# Side-chain replacements in an antibody Fv against arsenate reductase

The target was arsenate reductase from Gammaproteobacteria, possibly a single domain of it.

Target sequence: MTLYGIANCDTIKKTRQWLNDQQVPYAFHDYKKQGIDAKLATQMLQALPLDELINKRGTTWRKLPAQVQTEFSADTALALMLAQPSVIRRPVLSDGQHWIVGHDEARLSAFIARKS

Starting Fv, with heavy (HC) and light (LC) chains each numbered sequentially: VH: QVQLVQSGAEVKKPGASVKVSCKASGYLSPYSGIHWVRQAPGQGLEWMGTIYPYFGITNYAQKFQGRVSMTRDTSTSTVYMELSSLRYEDTAVYYCARYDLKISLTSGGVYRNRLDYWGQGTLVTVSS VL: QSVLTQPASVSGSPGQSITISCTGTSSDIGGYNYVSWYQQHPGKAPKLMIYEVSKRPSGVSSRFSGSKSGNTASLTISGLQAEDEADYYCFSELNFDTYVFGGGTKLTVL

Backbone model:
Amino acid sequence: MTLYGIANCDTIKKTRQWLNDQQVPYAFHDYKKQGIDAKLATQMLQALPLDELINKRGTTWRKLPAQVQTEFSADTALALMLAQPSVIRRPVLSDGQHWIVGHDEARLSAFIARKS
Amino acid sequence: QVQLVQSGAEVKKPGASVKVSCKASGYLSPYSGIHWVRQAPGQGLEWMGTIYPYFGITNYAQKFQGRVSMTRDTSTSTVYMELSSLRYEDTAVYYCARYDLKISLTSGGVYRNRLDYWGQGTLVTVSS
Amino acid sequence: QSVLTQPASVSGSPGQSITISCTGTSSDIGGYNYVSWYQQHPGKAPKLMIYEVSKRPSGVSSRFSGSKSGNTASLTISGLQAEDEADYYCFSELNFDTYVFGGGTKLTVL
């Protein structure tokens, strides 16, 4: 289990507490300290819906030119994630094969229960 | 074949601003970034910031936050670096350098910290 | 002061091998395979020699090689030649959206 995000994010703190309460062991990957490369970003884009993965409510998205927002695609998302990792919605959780994004306890419970 | 051609040398007084241009010729991937790097006389290289022209995103070194502004004109494939409130220690050669995201996307990876093409440099002298 | 520490100078004789170190932390060099190396001759723009720790761009001699162990990246030049006399800089991501050069190393060929 690897939890991806930024350590000072309130949602990440909430997810870490939830995982601890469920007694789920995990490694934490901090984007600001450990970064993100194209391999990791591509894995996320292949496994997760674009609209769930990209934070369209943040300042980074709102400052993009209107044409960039309109033409937004997987290729554009990959480049944007590498340029500004803060655009990646938090948290992201993976067991190496399966991926989930967002703190939703019902979805997270189903995710951790399916590990065999 | 990418070339980065910078504007000519400038002499400025303390407290003024300078705006250096960097024009790309040849093919430049729409997702490429441009880094600005300076070198004071007899000193090492110092990263100032990056602009991604397609996205309009800028990232500045903390040291220059509030004094540096990077902009672009996509119609002319030109980026600009403006440094305000100039001091004597801002005397340096200023370089632009390309970070090519297209090569990375095509190969299924990103070549981070790969500055493969450099402009010729622009000397900015700050003197009374 | 640079976060990435390089020796101020190194020297070698023609035909020898030399190694230039670049020491950082687990947050930059130690955490990722993104270190690049640049050669700069006096009055010239820097030239990319090594990227992603150990990869050479087209047109760079195989005498140049890169490696990393822990928080230290290394540039090795084998078969040292007079034209290798230059300044050498390592370059790394400091935080995800910021970057840093090492302080630079002057290579002298005796």

All structures and binding changes here were predicted by computation, and none was checked by measurement.

## Trial 1: HC R112L

Versus the starting design, which served as the first baseline, the HC R112L variant was predicted to be the weaker binder. HC Arg112, in CDR-H3, had only grazed target Ile36 and Leu82, and leucine made no lasting contact. Arginine's reach or polar tip may have mattered, though such faint contacts explained little. The baseline stayed.

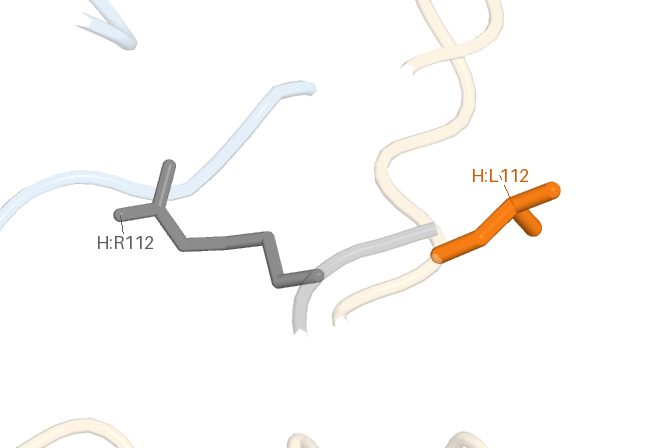
HC R112L, with the old binder laid onto the new pose and no target residue near enough to draw; close-ups show old side chains in gray, new ones in orange and target residues in blue. Dashes in these pictures mark polar contacts in a single prediction; a bond that most other predictions lack is treated as absent in the text.

## Trial 2: HC L101I and HC G109H

With HC L101I and HC G109H, both in CDR-H3, predicted binding held about steady. HC Leu101 had brushed target Ala79, whereas isoleucine settled against Leu82 and Ala83 on the same helix. HC Gly109 had skimmed target Ala38, and histidine found no regular partner. Nearby, HC Ile103 picked up target Ala38 and Leu82, and HC Gly108 formed a backbone-to-backbone hydrogen bond with Ala38. The added contacts brought no clear benefit, and neither replacement was kept.

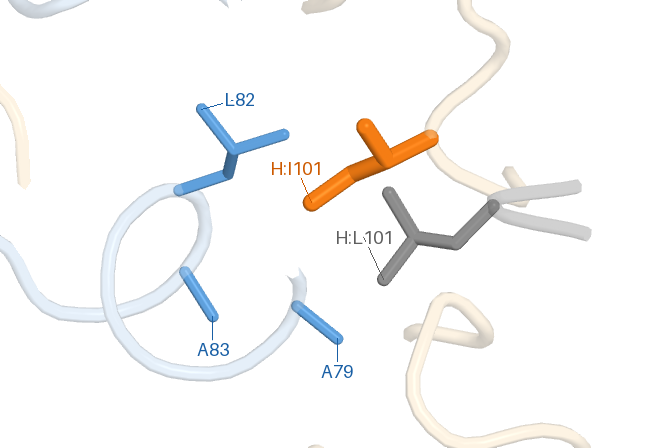
HC L101I beside target Ala79, Leu82 and Ala83.

## Trial 3: HC Y31Q and HC Y52R

Under HC Y31Q and HC Y52R, the modelled interface became far weaker. HC Tyr31 in CDR-H1 had hydrogen-bonded to target Thr76 and rested on Ala79, while HC Tyr52 in CDR-H2 had covered Ala83. The variant could not be placed reliably on the target. Alanines leave shallow nonpolar patches that probably suited rings better than flexible polar chains, but either replacement could have caused the loss. Both were dropped.

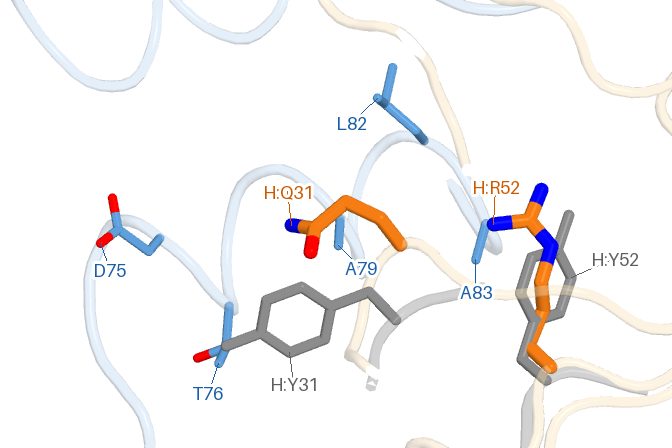
HC Y31Q and HC Y52R with target Asp75, Thr76, Ala79, Leu82 and Ala83.

## Trial 4: HC F55H

Compared with the baseline, HC F55H was predicted to bind far more weakly. HC Phe55 in CDR-H2 had nestled among target Leu64, Val68, Thr76, Ala79 and Leu80, and with histidine no dependable binding pose emerged. Histidine is aromatic too, but smaller and more polar, so this largely hydrophobic pocket apparently needed more than a flat ring. Phenylalanine remained.

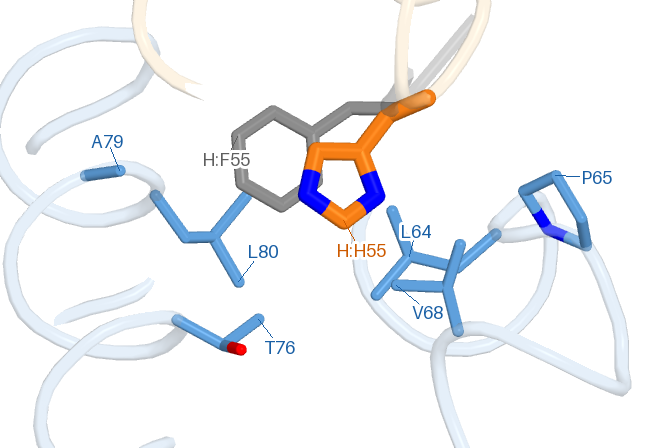
HC F55H laid onto the earlier design's pose, among target Leu64, Pro65, Val68, Thr76, Ala79 and Leu80.

## Trial 5: HC L101I and LC F96D

The predicted verdict on HC L101I with LC F96D was much worse binding. HC Leu101 had only skirted target Ala79, but LC Phe96 in CDR-L3 had lain against target Tyr31, Lys32, Gly35 and Pro85. The variant's placement was too uncertain to assign contacts. Since isoleucine had been tolerated in trial 2, suspicion fell on trading a broad ring for a short, charged aspartate, though that was not tested alone. The pair was discarded.

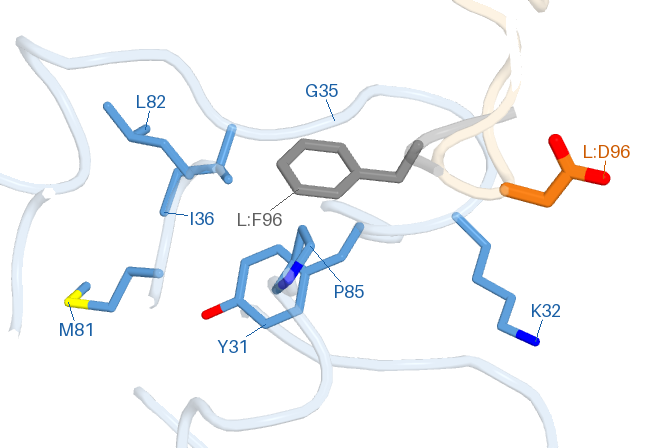
LC F96D laid onto the earlier design's pose, near target Tyr31, Lys32, Gly35, Ile36, Met81, Leu82 and Pro85.

## Trial 6: HC Y54V and LC Y34I

HC Y54V together with LC Y34I made the computed interface far weaker. HC Tyr54 in CDR-H2 had leaned on target Val68 and hydrogen-bonded to Glu71, and LC Tyr34 in CDR-L1 had met target Asp37. No trustworthy complex was obtained. Valine and isoleucine are hydrophobic but lack tyrosine's reach and hydroxyl, which could have mattered at either site. Both tyrosines stayed.

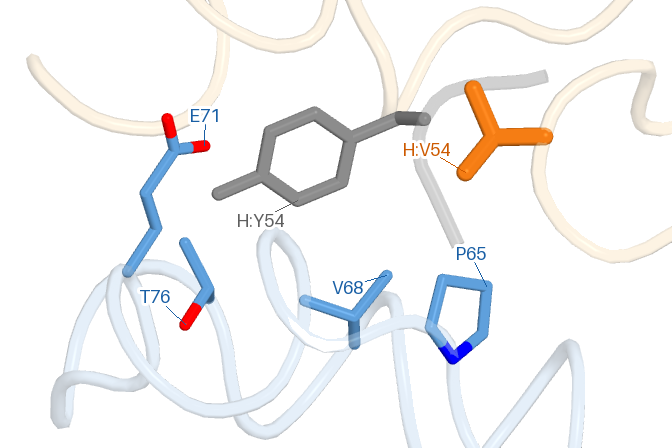
HC Y54V near target Pro65, Val68, Glu71 and Thr76.

## Trial 7: HC Y54N

Against the baseline, HC Y54N was expected to be a far weaker binder. The prediction again settled on no clear pose, this time from replacing HC Tyr54 alone. Asparagine can form hydrogen bonds, but it was probably too short to cover target Val68 and reach Glu71. Alongside the valine result, this suggested a need for a large ring here. The baseline was unchanged.

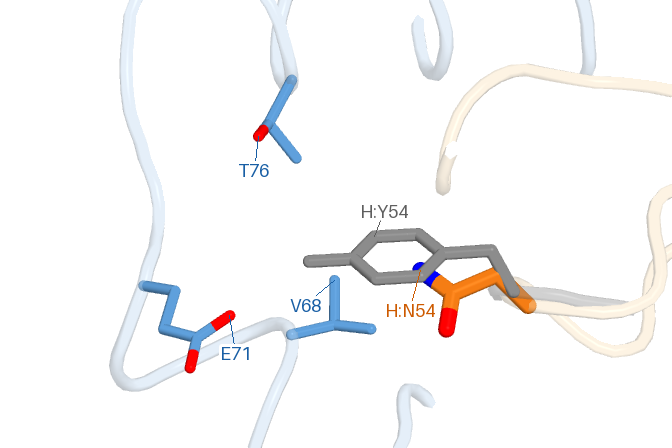
HC Y54N near target Val68, Glu71 and Thr76.

## Trial 8: LC V53D and LC F96Y

With LC V53D and LC F96Y, predicted binding improved. LC position 53, in CDR-L2, had no consistent target contact as either valine or aspartate. LC Tyr96 kept phenylalanine's contacts with target Lys32 and Pro85, gave up Tyr31 and Gly35, and added Gln84. A ring with a polar tip plausibly suited this partly polar surface, although an indirect effect of LC Asp53 could not be excluded. Both replacements entered the baseline.

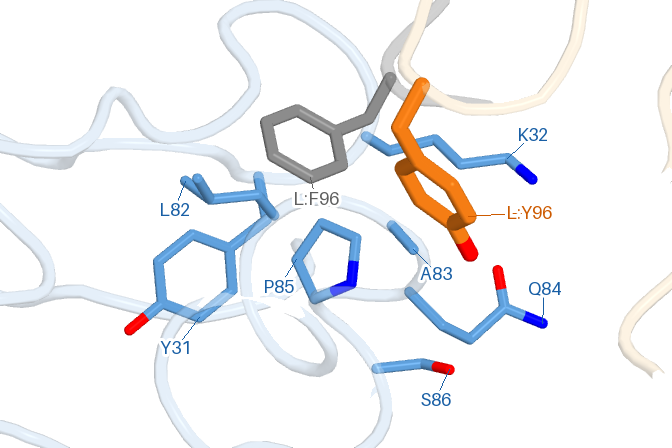
LC F96Y with target Tyr31, Lys32, Leu82, Ala83, Gln84, Pro85 and Ser86.

## Trial 9: HC I57Q and LC Y96F

Under HC I57Q and the reversal LC Y96F, the interface was predicted to weaken sharply. HC Ile57 in CDR-H2 had lightly touched target Leu80 and Gln84, while LC Tyr96 had rested on target Lys32, Gln84 and Pro85. The variant had no convincing docked position. Phenylalanine had been workable in the starting design, so a polar glutamine close to the HC Phe55 pocket may have contributed, but the effects were not separated. Neither was carried forward.

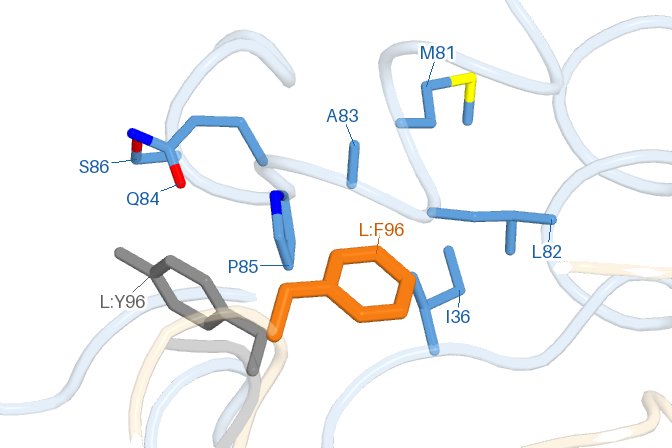
LC Y96F laid onto the earlier design's pose, near target Ile36, Met81, Leu82, Ala83, Gln84, Pro85 and Ser86.

## Trial 10: HC F55M and HC L101M

Versus the baseline, the variant with HC F55M and HC L101M was modelled as much the weaker binder. HC Met55 retained target Ala79 and Leu80 but lost Leu64, Val68 and Thr76, and HC Ile57 now touched Leu64. HC Met101 contacted target Leu82, as leucine had in the baseline. The contacts thus pointed to HC position 55, where a flexible chain seemed to fill the pocket less fully than a rigid ring. The pair was set aside.

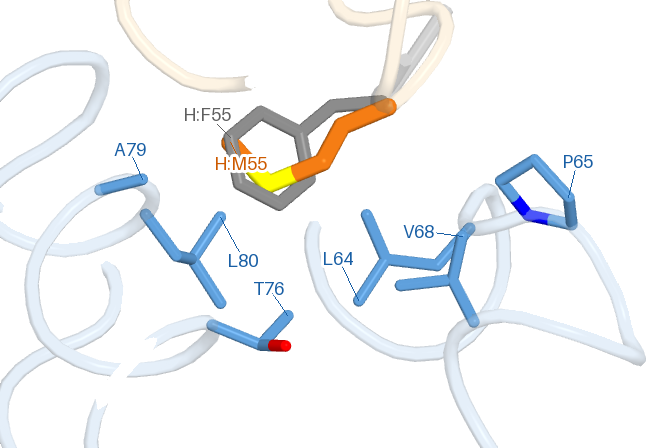
HC F55M among target Leu64, Pro65, Val68, Thr76, Ala79 and Leu80.

## Trial 11: HC G109H

For HC G109H alone, the computed verdict was improved binding. Glycine had brushed target Ala38 and histidine merely brushed Asp37, so direct contact hardly explained it. Elsewhere, HC Tyr54 took over target Thr76 from HC Phe55, HC Leu101 gained Ala83, and HC Ile103 moved from Leu78 and Ala79 to Ala38. Replacing a flexible glycine may have reshaped CDR-H3. The same replacement had brought no net gain in trial 2, with HC L101I and the original LC, so context seemed to matter. HC His109 joined the baseline.

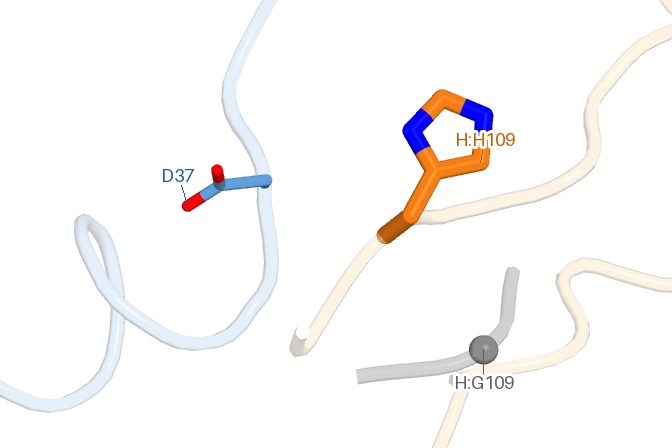
HC G109H beside target Asp37, with the old binder laid onto the new pose.

## Trial 12: HC F55G and HC R112L

HC F55G combined with HC R112L left the predicted interface far weaker. Glycine removed the ring that had sat among target Leu64, Val68, Ala79 and Leu80. Leucine removed the side chain of HC Arg112, which in this baseline hydrogen-bonded to the backbone of target Leu82. No reliable pose remained. Both positions had already proved sensitive to single replacements in the predictions, so both may have contributed. The baseline stood.

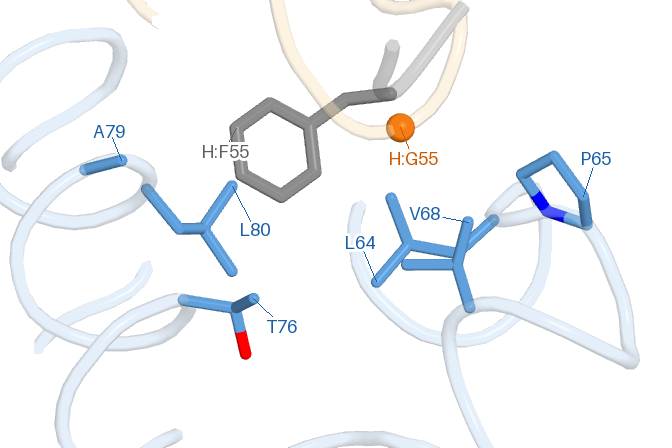
HC F55G laid onto the earlier design's pose, among target Leu64, Pro65, Val68, Thr76, Ala79 and Leu80.

## Trial 13: LC N95D

Relative to the baseline, LC N95D was predicted to be the weaker binder. This CDR-L3 position lay against target Lys32 before and after, and the new negative charge gained no salt bridge. The unchanged contact did not explain the loss. Possibly aspartate was costly to strip of water, or was repelled by nearby LC Asp97. Asparagine was retained.

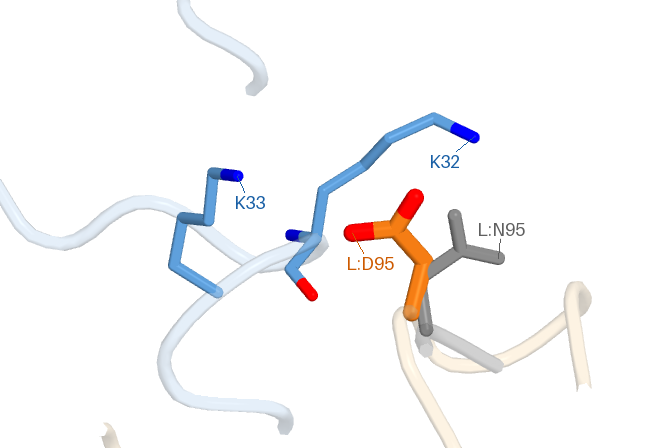
LC N95D beside target Lys32 and Lys33.

## Trial 14: HC L101M and HC V110F

With HC L101M and HC V110F in CDR-H3, modelled binding improved. HC Met101 kept leucine's contacts with target Leu82 and Ala83. HC Val110 had touched target Asp37 and Leu82, whereas phenylalanine spanned Ala38, Leu78 and Leu82, a nonpolar patch well suited to a larger ring.

HC Tyr31 also gained a hydrogen bond to the backbone of target Asp75. Meanwhile, HC Ile103 lost target Ala38, and the hydrogen bonds from HC Gly108 and HC Arg112 to the backbones of target Ala38 and Leu82, respectively, disappeared. Better hydrophobic coverage may have outweighed these losses, though neither replacement was tested alone. Both were adopted.

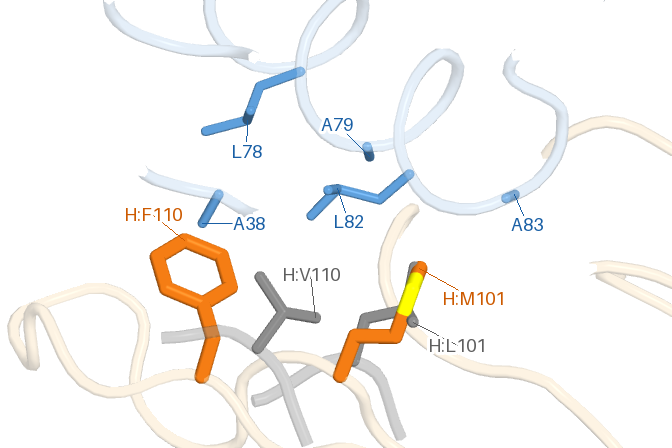
HC V110F and HC L101M with target Ala38, Leu78, Ala79, Leu82 and Ala83, the old binder laid onto the new pose.

## Trial 15: LC Y96R and LC D97W

Under LC Y96R and LC D97W, the predicted interface became far weaker. LC Arg96 kept target Pro85 and hydrogen-bonded to the Leu82 backbone, but lost Lys32 and Gln84. LC Trp97 spread over target Lys32, Gln84, Pro85 and Ser86 and hydrogen-bonded to Gln84, while HC Ile57 gained target Thr60. However, the salt bridge from LC Asp97 to target Lys32 was gone. Losing it while adding positive charge near that lysine probably cost more than the new contacts returned. Neither replacement was kept.

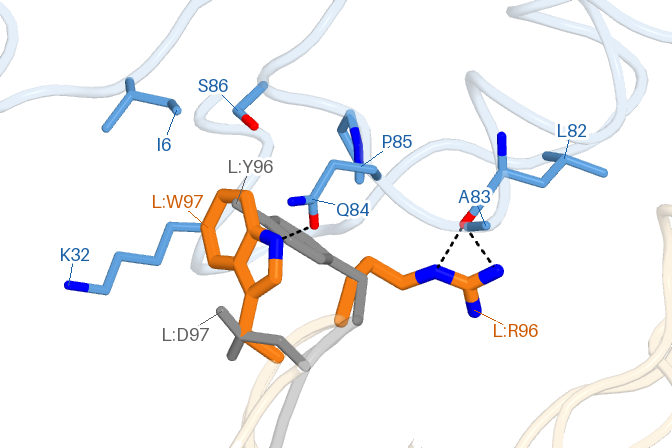
LC Y96R and LC D97W with target Ile6, Lys32, Leu82, Ala83, Gln84, Pro85 and Ser86.

## The best design and what the target wants

The best design came from trial 14 and carried HC L101M, G109H and V110F with LC V53D and F96Y. It was predicted to bind far better than the start, through a confidently modelled interface.

Final sequence: VH: QVQLVQSGAEVKKPGASVKVSCKASGYLSPYSGIHWVRQAPGQGLEWMGTIYPYFGITNYAQKFQGRVSMTRDTSTSTVYMELSSLRYEDTAVYYCARYDMKISLTSGHFYRNRLDYWGQGTLVTVSS VL: QSVLTQPASVSGSPGQSITISCTGTSSDIGGYNYVSWYQQHPGKAPKLMIYEDSKRPSGVSSRFSGSKSGNTASLTISGLQAEDEADYYCFSELNYDTYVFGGGTKLTVL

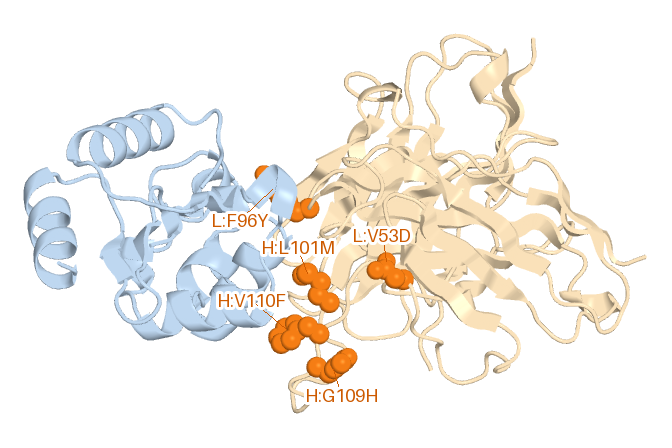
The whole final complex, with the target in pale blue, the binder in pale orange and side chains that differ from the start as orange spheres.

The predictions favored aromatic coverage of the target's hydrophobic helical surface. The clearest preferences were HC Phe55, in the pocket of target Leu64, Val68, Ala79 and Leu80, and HC Tyr54, over target Val68 and Thr76. With less direct evidence, they supported HC Tyr31 at target Asp75, Leu78 and Ala79, HC Tyr52 on Ala83, and HC Ile57 by Gln84.

In CDR-H3, they favored hydrophobic HC Met101 and Phe110 around target Leu82, along with HC His109 and a retained HC Arg112, which ended up hydrogen-bonded to the backbone of target Ile36. Around target Lys32, they favored neutral LC Asn95, aromatic LC Tyr96 and the salt bridge from LC Asp97.

The predictions argued against shrinking the CDR-H2 rings, putting a polar residue at HC position 55, or placing a charge at LC position 95 or 96. Extra contacts alone did not reliably improve predicted binding, especially when they came at the price of the salt bridge.